User: The target is nucleoside 2-deoxyribosyltransferase from a Chloroflexota bacterium.

Target sequence: MPKIYVAGPLFTEGQRWLLERVDAVCQKAGFETYLPHRDAGLFDRDSDSSFFFQQDLRQLQEAAAVVAVLNGDDVDSGTAWEMGYFYAVKGGPIVGYVHDTRKPHPRAQLNPMVVGSLHALVHDLEALAEVLAGLKKA

Starting nanobody, numbered sequentially along the chain: QVQLQESGGGLVQAGGSLRLSCAASGTSVKINYMGWYRQAPGKERELVAGINIRGITNYADSVKSRFTISRDNAKNTVYLQMNSLKPEDTAVYYCAAQEYSEGLTEYWGQGTQVTVSS

This is the structural model for those sequences.
């Protein structure tokens, strides 16, 4: 079963809630998922950062695709790193999700290195579901 | 459908070499990514080496410099040359392949045993 790595910032309750909704759409499309805060836990200042890095890296190495939440002024650095790693070693696919009222145009203010790695960029959960249905059809 | 056919495993003494092969059949589409994973008893499966369609490779730190992955894109076949084998390399080795041009799909071989005796 192909597994989707669900990437995005997870520092606030709102960020984690959005990632859980994105994760649910991936599961409804028929994919197994890895969701870092659900499956590895939350990093805090008492955590061993090497543990979280190795756990997430193992899951990226197993993953067949990445779905990345790109909301915010800049893409979260951990998310961008995960995207770059996955693109380099697996070649994709990476599906970007942006639903952020501060970004009224789909590609406004996204770094070209981020955009260039994407198989698709979507702006709502319905569009995400459509892209994932296309990826499931094999 | 796509089938992965593995070969080349077996028993070897420490310091020896093995070459694993994995051929993907049943598709006209070139495979985007092929790789080798291993699982020792009581341990989680881990990446050993991977190679994408452009020839970009990735290795686990524990096998870097000792193992070499290569591929023949015309045959959709991946090879793992395993040199300077150690008892800790003992595991079942799985071939995996991923593609997404006609939907996101992954394929796994049945596994081949590699046993390194001291």
């Amino acid at each position: 079963m192909p597994k989707i790595y669900v990437a995005g910032p997870l520092f606030t309750e709102g960020q984690r809630w959005l990632l859980e909704r994105v994760d649910a759409v991936c599961q409804k499309a028929g994919f197994e998922t890895y969701l870092p805060h659900r499956d590895a836990g939350l990093f805090d200042r008492d955590s061993d950062s090497s543990f979280f890095f190795q756990q997430d890296l193992r899951q990226l190495q197993e993953a067949a695709a990445v779905v990345a939440v790109l909301n915010g002024d800049d893409v979260d650095s951990g998310t961008a790193w995960e995207m770059g790693y996955f693109y380099a070693v697996k070649g994709g696919p990476i599906v970007g999700y942006v639903h952020d009222t501060r970004k009224p145009h789909p590609r406004a203010q996204l770094n070209p290195m981020v955009v260039g790695s994407l198989h698709a960029l979507v702006h709502d959960l319905e569009a995400l579901a459509e892209v994932l249905a296309g990826l499931k059809k094999a | 459908q796509v089938q992965l056919q593995e070969s080349g495993g077996g028993l070897v003494q420490a310091g020896g070499s093995l070459r694993l092969s994995c051929a993907a059949s049943g598709t006209s589409v070139k495979i985007n990514y092929m790789g080798w994973y291993r699982q020792a008893p009581g341990k989680e499966r881990e990446l050993v080496a991977g190679i994408n369609i452009r020839g970009i490779t990735n290795y686990a730190d524990s096998v870097k410099s000792r193992f070499t992955i290569s591929r023949d894109n015309a045959k959709n076949t991946v090879y793992l040359q395993m040199n300077s084998l150690k008892p800790e390399d003992t595991a079942v080795y799985y071939c995996a392949a991923q593609e997404y041009s006609e939907g996101l799909t992954e394929y796994w071989g049945q596994g081949t045993q590699v046993t390194v005796s001291s």

Model: All structures and binding effects here are model predictions, and experiments might show something different.

User: What does G103S do in the binder's CDR3?

Model: It is predicted to bind far worse than the starting design, which remains the incumbent. G103 only grazes target G134, L135 and K137, yet with serine no reliable complex is predicted. Such faint contacts don't explain the loss.

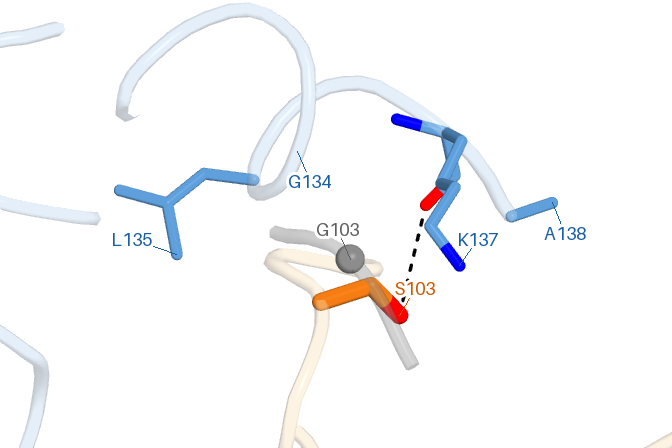
G103S near target G134, L135 and K137, with the old side chain gray, the new one orange and target residues blue. The close-ups each come from a single predicted structure, whose polar contacts are dashed; the text counts only contacts that most of the models share.

User: What about Q98Y with Y100W, both in CDR3?

Model: Predicted affinity rises, making this the incumbent. Q98 lay against target A64 and K90, hydrogen-bonding to K90. Y98 keeps that packing, adds E62 and hydrogen-bonds to the E62 backbone instead. W100 gives up tyrosine's bond to the target's G91 backbone but still covers G92 and P93. Larger rings may fill this surface better, though neither mutation can be credited separately.

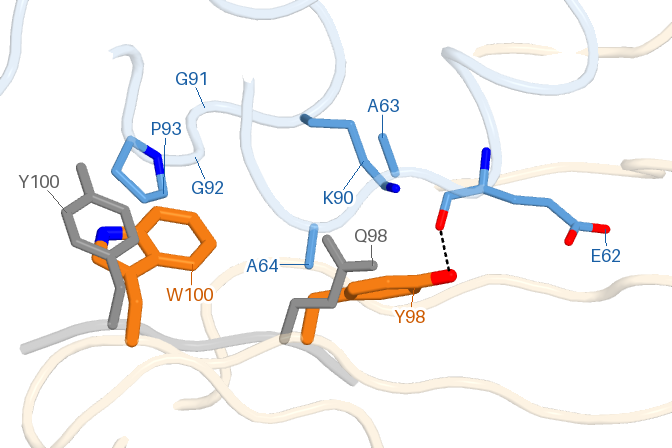
Q98Y and Y100W with target E62, A64, K90, G92 and P93.

User: How does N58L in CDR2 fare with E106I in CDR3?

Model: The pair is predicted to be strongly deleterious, so the incumbent stays. N58 hydrogen-bonded to target Y85 and rested on V89, while E106 lay against the target's M1 and P2, bonding to the M1 backbone. Neither hydrocarbon replacement can make such bonds, which may be why the model finds no convincing pose.

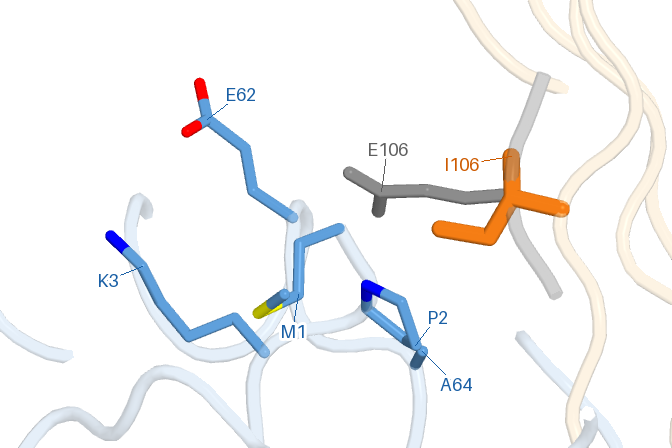
E106I beside target M1, P2 and K3.

User: And I56V in CDR2 with T105Y in CDR3?

Model: This candidate is superior by the score and becomes the incumbent. Position 56 just brushes target A88 before and after. T105 hardly reached target P2, whereas Y105 packs against A138 and hydrogen-bonds to its backbone. Elsewhere, binder N52 loses its bond to the A88 backbone, and binder E106 its packing on M1. Tyrosine's longer reach plausibly helps, but its effect isn't isolated.

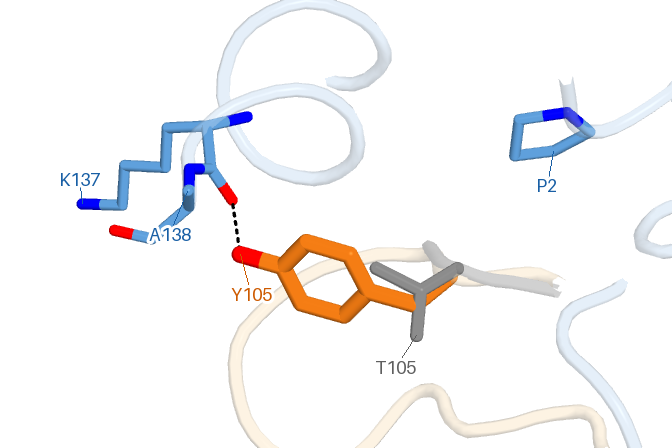
T105Y with target P2, K137 and A138.

User: What happens with Y33E in CDR1?

Model: Predicted affinity falls sharply, and the mutation is dropped. Y33 rests on target V89 and K90, and with glutamate the binder has no dependable pose. A negative charge near lysine might seem attractive, but probably cannot replace a ring lying against valine and the hydrocarbon stretch of lysine.

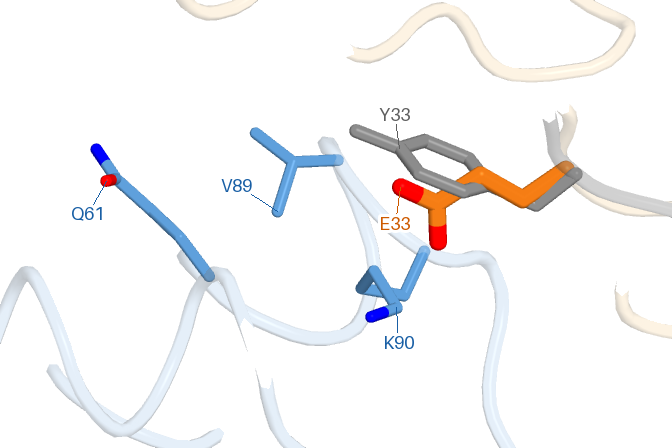
Y33E near target Q61, V89 and K90.

User: Suppose N52H in CDR2 is combined with Y105D.

Model: That candidate is far inferior by the score, leaving the incumbent in place. N52 skimmed target A88, V89 and K90, and histidine only skims K90 and G91. D105 trades tyrosine's packing and hydrogen bond at target A138 for packing and a salt bridge with K137. An exposed ion pair may be worth little in water, though the histidine could also be responsible.

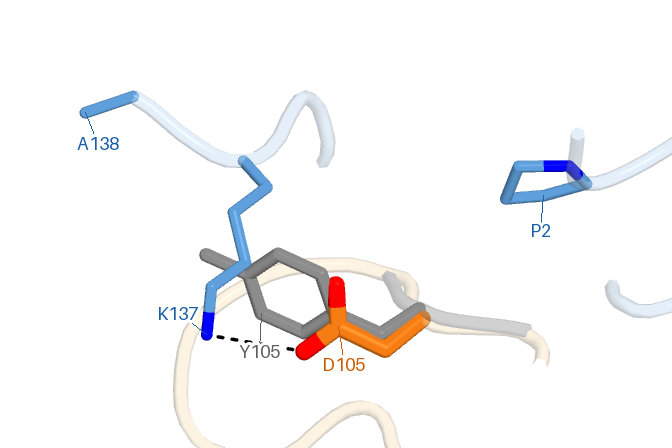
Y105D with target P2, K137 and A138.

User: How about Y33Q?

Model: It is predicted to bind much worse and is set aside. The tyrosine's packing on target V89 and K90 gives way to an uncertain pose. Glutamine is uncharged, so losing the ring, more than gaining a charge, likely explains the glutamate result too.

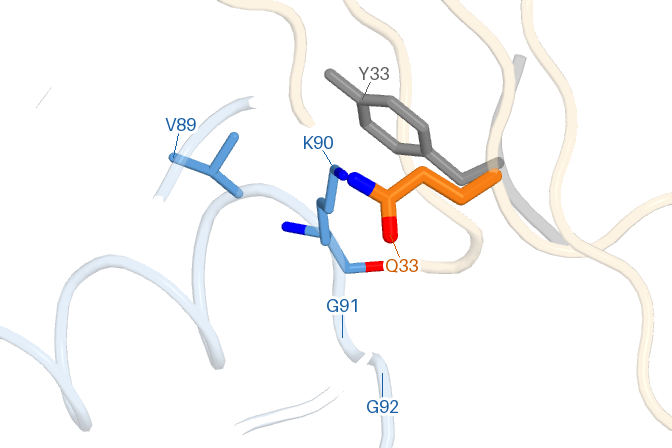
Y33Q overlaid on the incumbent's pose, near target V89 and K90.

User: What does Y98W do?

Model: The mutation is predicted to be beneficial and joins the incumbent. Y98 hydrogen-bonded to the target's E62 backbone and packed against A64 and K90. W98 loses the bond but packs against all three. Binder W108, in the framework, now meets E62, and binder E106 regains M1. This single change suggests that broad aromatic coverage matters more here than the hydrogen bond.

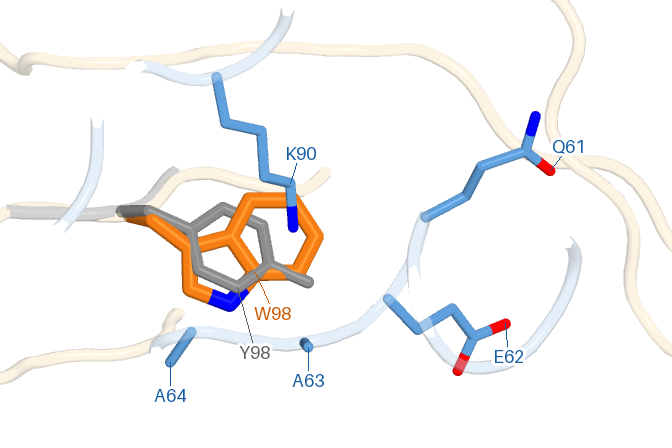
Y98W among target E62, A64 and K90.

User: And I31L in CDR1?

Model: Predicted affinity drops steeply, so isoleucine stays. I31 has no lasting contact with the target, yet the leucine variant cannot be placed with confidence. The contacts offer no explanation, though isoleucine's branching might help shape the loop.

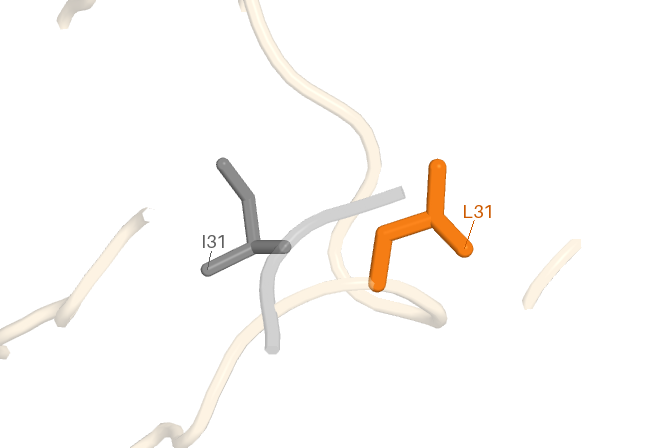
I31L overlaid on the incumbent's pose, with no target residue close enough to draw.

User: What comes of Y33D with E106L?

Model: Together they are predicted to be highly deleterious, and neither is kept. Y33 covered target V89 and K90, E106 lay along M1 and P2, and no trustworthy pose remains. Losing the ring could suffice, so this says little about leucine at 106.

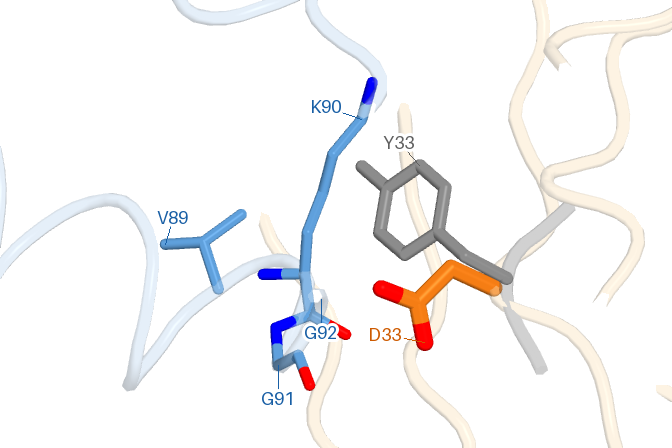
Y33D overlaid on the incumbent's pose, near target V89 and K90.

User: How does Y33I do alongside Y105A?

Model: By the score it is far inferior, and the incumbent holds. I33 keeps target K90 but loses V89, and A105 contacts K137 where tyrosine packed on A138. Binder E99 gains a salt bridge with K137, and binder L104 reaches target A65. These additions apparently do not make up for removing two rings.

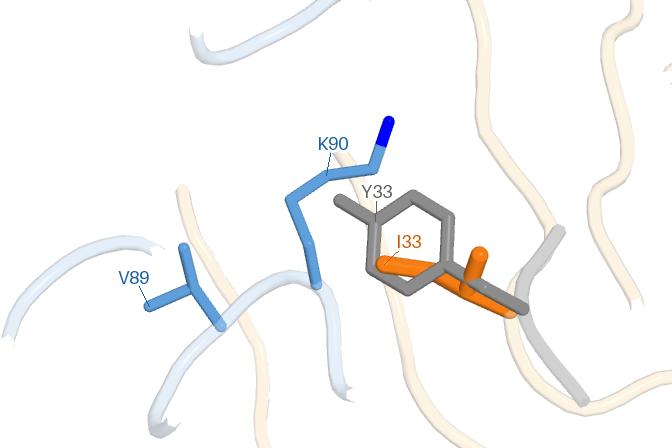
Y33I with target V89 and K90.

User: And Y33L with Y105N?

Model: This pair is predicted to bind far worse, so both tyrosines stay. They packed against target V89, K90 and A138, and without them the model settles on no clear arrangement. Leucine is hydrophobic but lacks a flat face, which may matter, although asparagine could share the blame.

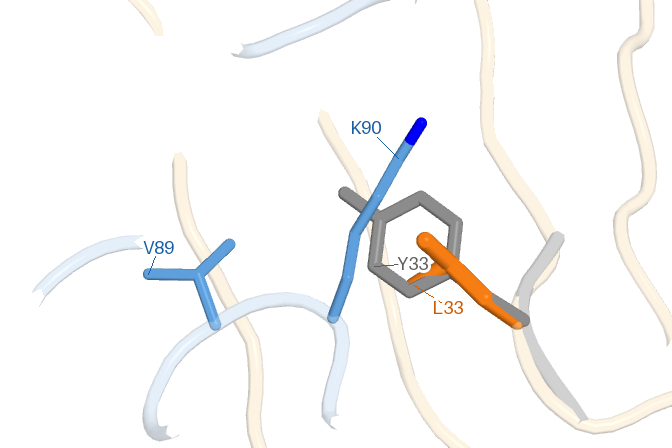
Y33L overlaid on the incumbent's pose, near target V89 and K90.

User: What about N52G with L104V in CDR3?

Model: Predicted affinity falls, and the incumbent is unchanged. Glycine loses N52's faint contacts with target A88, V89 and K90. L104 sits among target P2, F31, A64, P93 and L135, with a backbone-to-backbone hydrogen bond to L135. V104 keeps all of this except F31, while binder E106 slips off M1. Valine may be too short for this hydrophobic pocket, though glycine could also loosen CDR2.

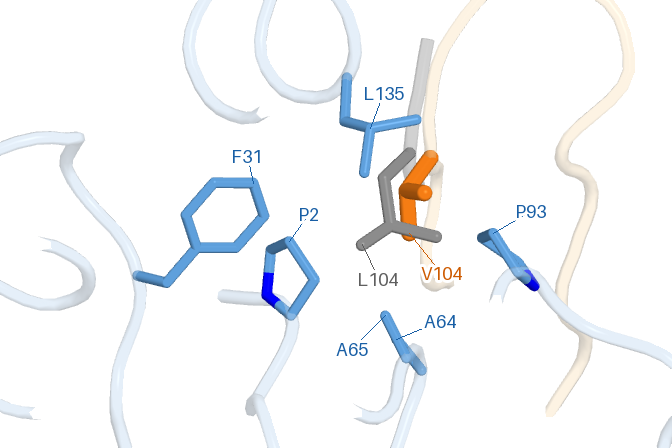
L104V among target P2, F31, A64, P93 and L135.

User: What does G103Y do?

Model: It is predicted to be about neutral and is not adopted. Where glycine only grazed target L135, tyrosine packs against L135, K136 and K137. Binder W100 gains a hydrogen bond to the G91 backbone, and binder Y105 shifts from A138 to K137. Extra contacts bring no clear gain. Since this large residue is tolerated, size alone is unlikely to explain the serine result.

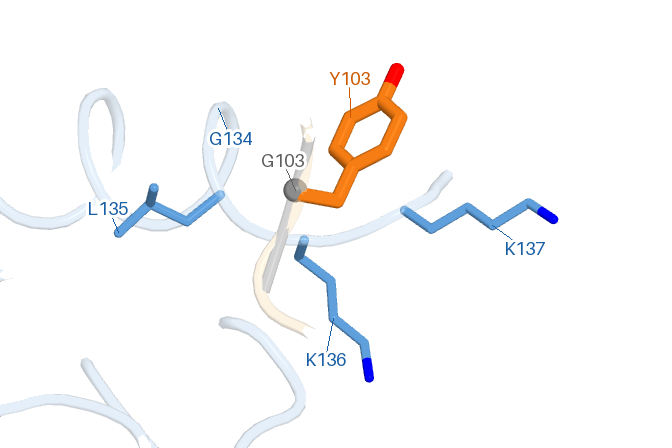
G103Y beside target L135, K136 and K137.

User: How does N58K fare with L104N?

Model: The candidate is predicted to bind much worse and is discarded. N58 bonded to target Y85 and touched V89, L104 filled the pocket by target F31, and now no credible pose emerges. A polar amide probably suits that pocket poorly, and lysine may be too long to reproduce the Y85 bond. Either could account for the loss.

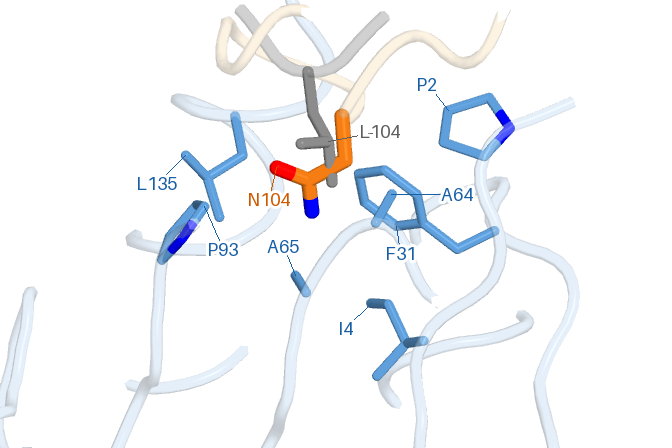
L104N overlaid on the incumbent's pose, among target P2, F31, A64, P93 and L135.

User: What about Y33W with G103P?

Model: Predicted affinity falls a long way, so the incumbent stands. Y33 lay on target V89 and K90, G103 brushed L135, and the variant's placement is unreliable. Tryptophan may be too bulky, or proline may distort the backbone next to binder L104. The pairing leaves open whether another ring could serve at 33.

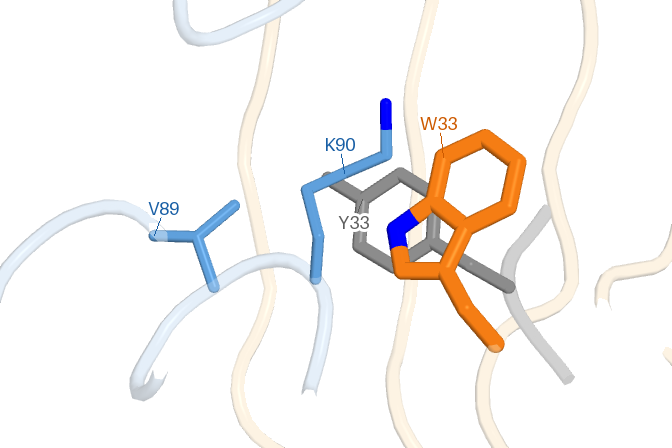
Y33W with target V89 and K90.

User: And L104Y?

Model: It is predicted to be severely deleterious, and leucine stays. L104 nestled among target P2, F31, A64, P93 and L135, whereas tyrosine yields no well-defined complex. The pocket probably cannot accommodate a long, rigid ring with a polar tip.

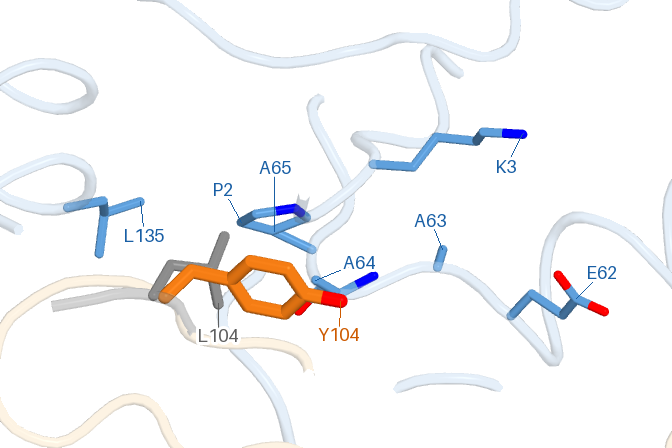
L104Y overlaid on the incumbent's pose, near target P2, A64 and L135.

User: Which design is best overall?

Model: The incumbent carrying I56V, Q98W, Y100W and T105Y is far superior to the start by the score, with a moderately confident predicted interface.

Final sequence: QVQLQESGGGLVQAGGSLRLSCAASGTSVKINYMGWYRQAPGKERELVAGINIRGVTNYADSVKSRFTISRDNAKNTVYLQMNSLKPEDTAVYYCAAWEWSEGLYEYWGQGTQVTVSS

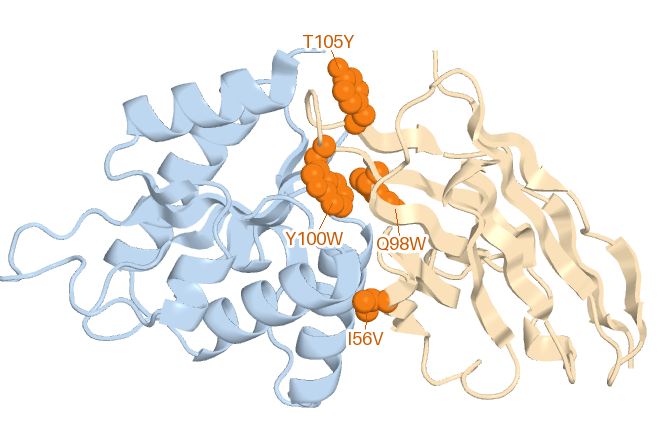
The final complex, with the target pale blue, the binder pale orange and side chains that differ from the start as orange spheres.

User: What does this target want from a binder?

Model: The predictions favor broad rings on CDR3: W98 against target E62, A64 and K90, W100 over K90 through P93, and Y105 at A138. Only tryptophan at 98 is supported by a single mutation. They also favor tyrosine at binder position 33, on target V89 and K90, and a medium-sized aliphatic leucine at 104, in the pocket formed by target P2, F31, A64, P93 and L135.

Around these, binder N58 hydrogen-bonds to target Y85 and binder E106 rests on M1 and P2. Both seem worth keeping, although they were changed only in pairs. The framework, never mutated, supplies salt bridges from E44 to target R58 and from R45 to target E62, while its Y37, L47 and W108 cover target Q61 and E62.

The predictions disfavor removing the ring at binder position 33, placing tyrosine at 104, and probably shrinking 104 or making it polar. New salt bridges to target K137 do not rescue candidates that lose rings. Even small changes at positions with little contact, such as I31L and G103S, can carry a large predicted cost.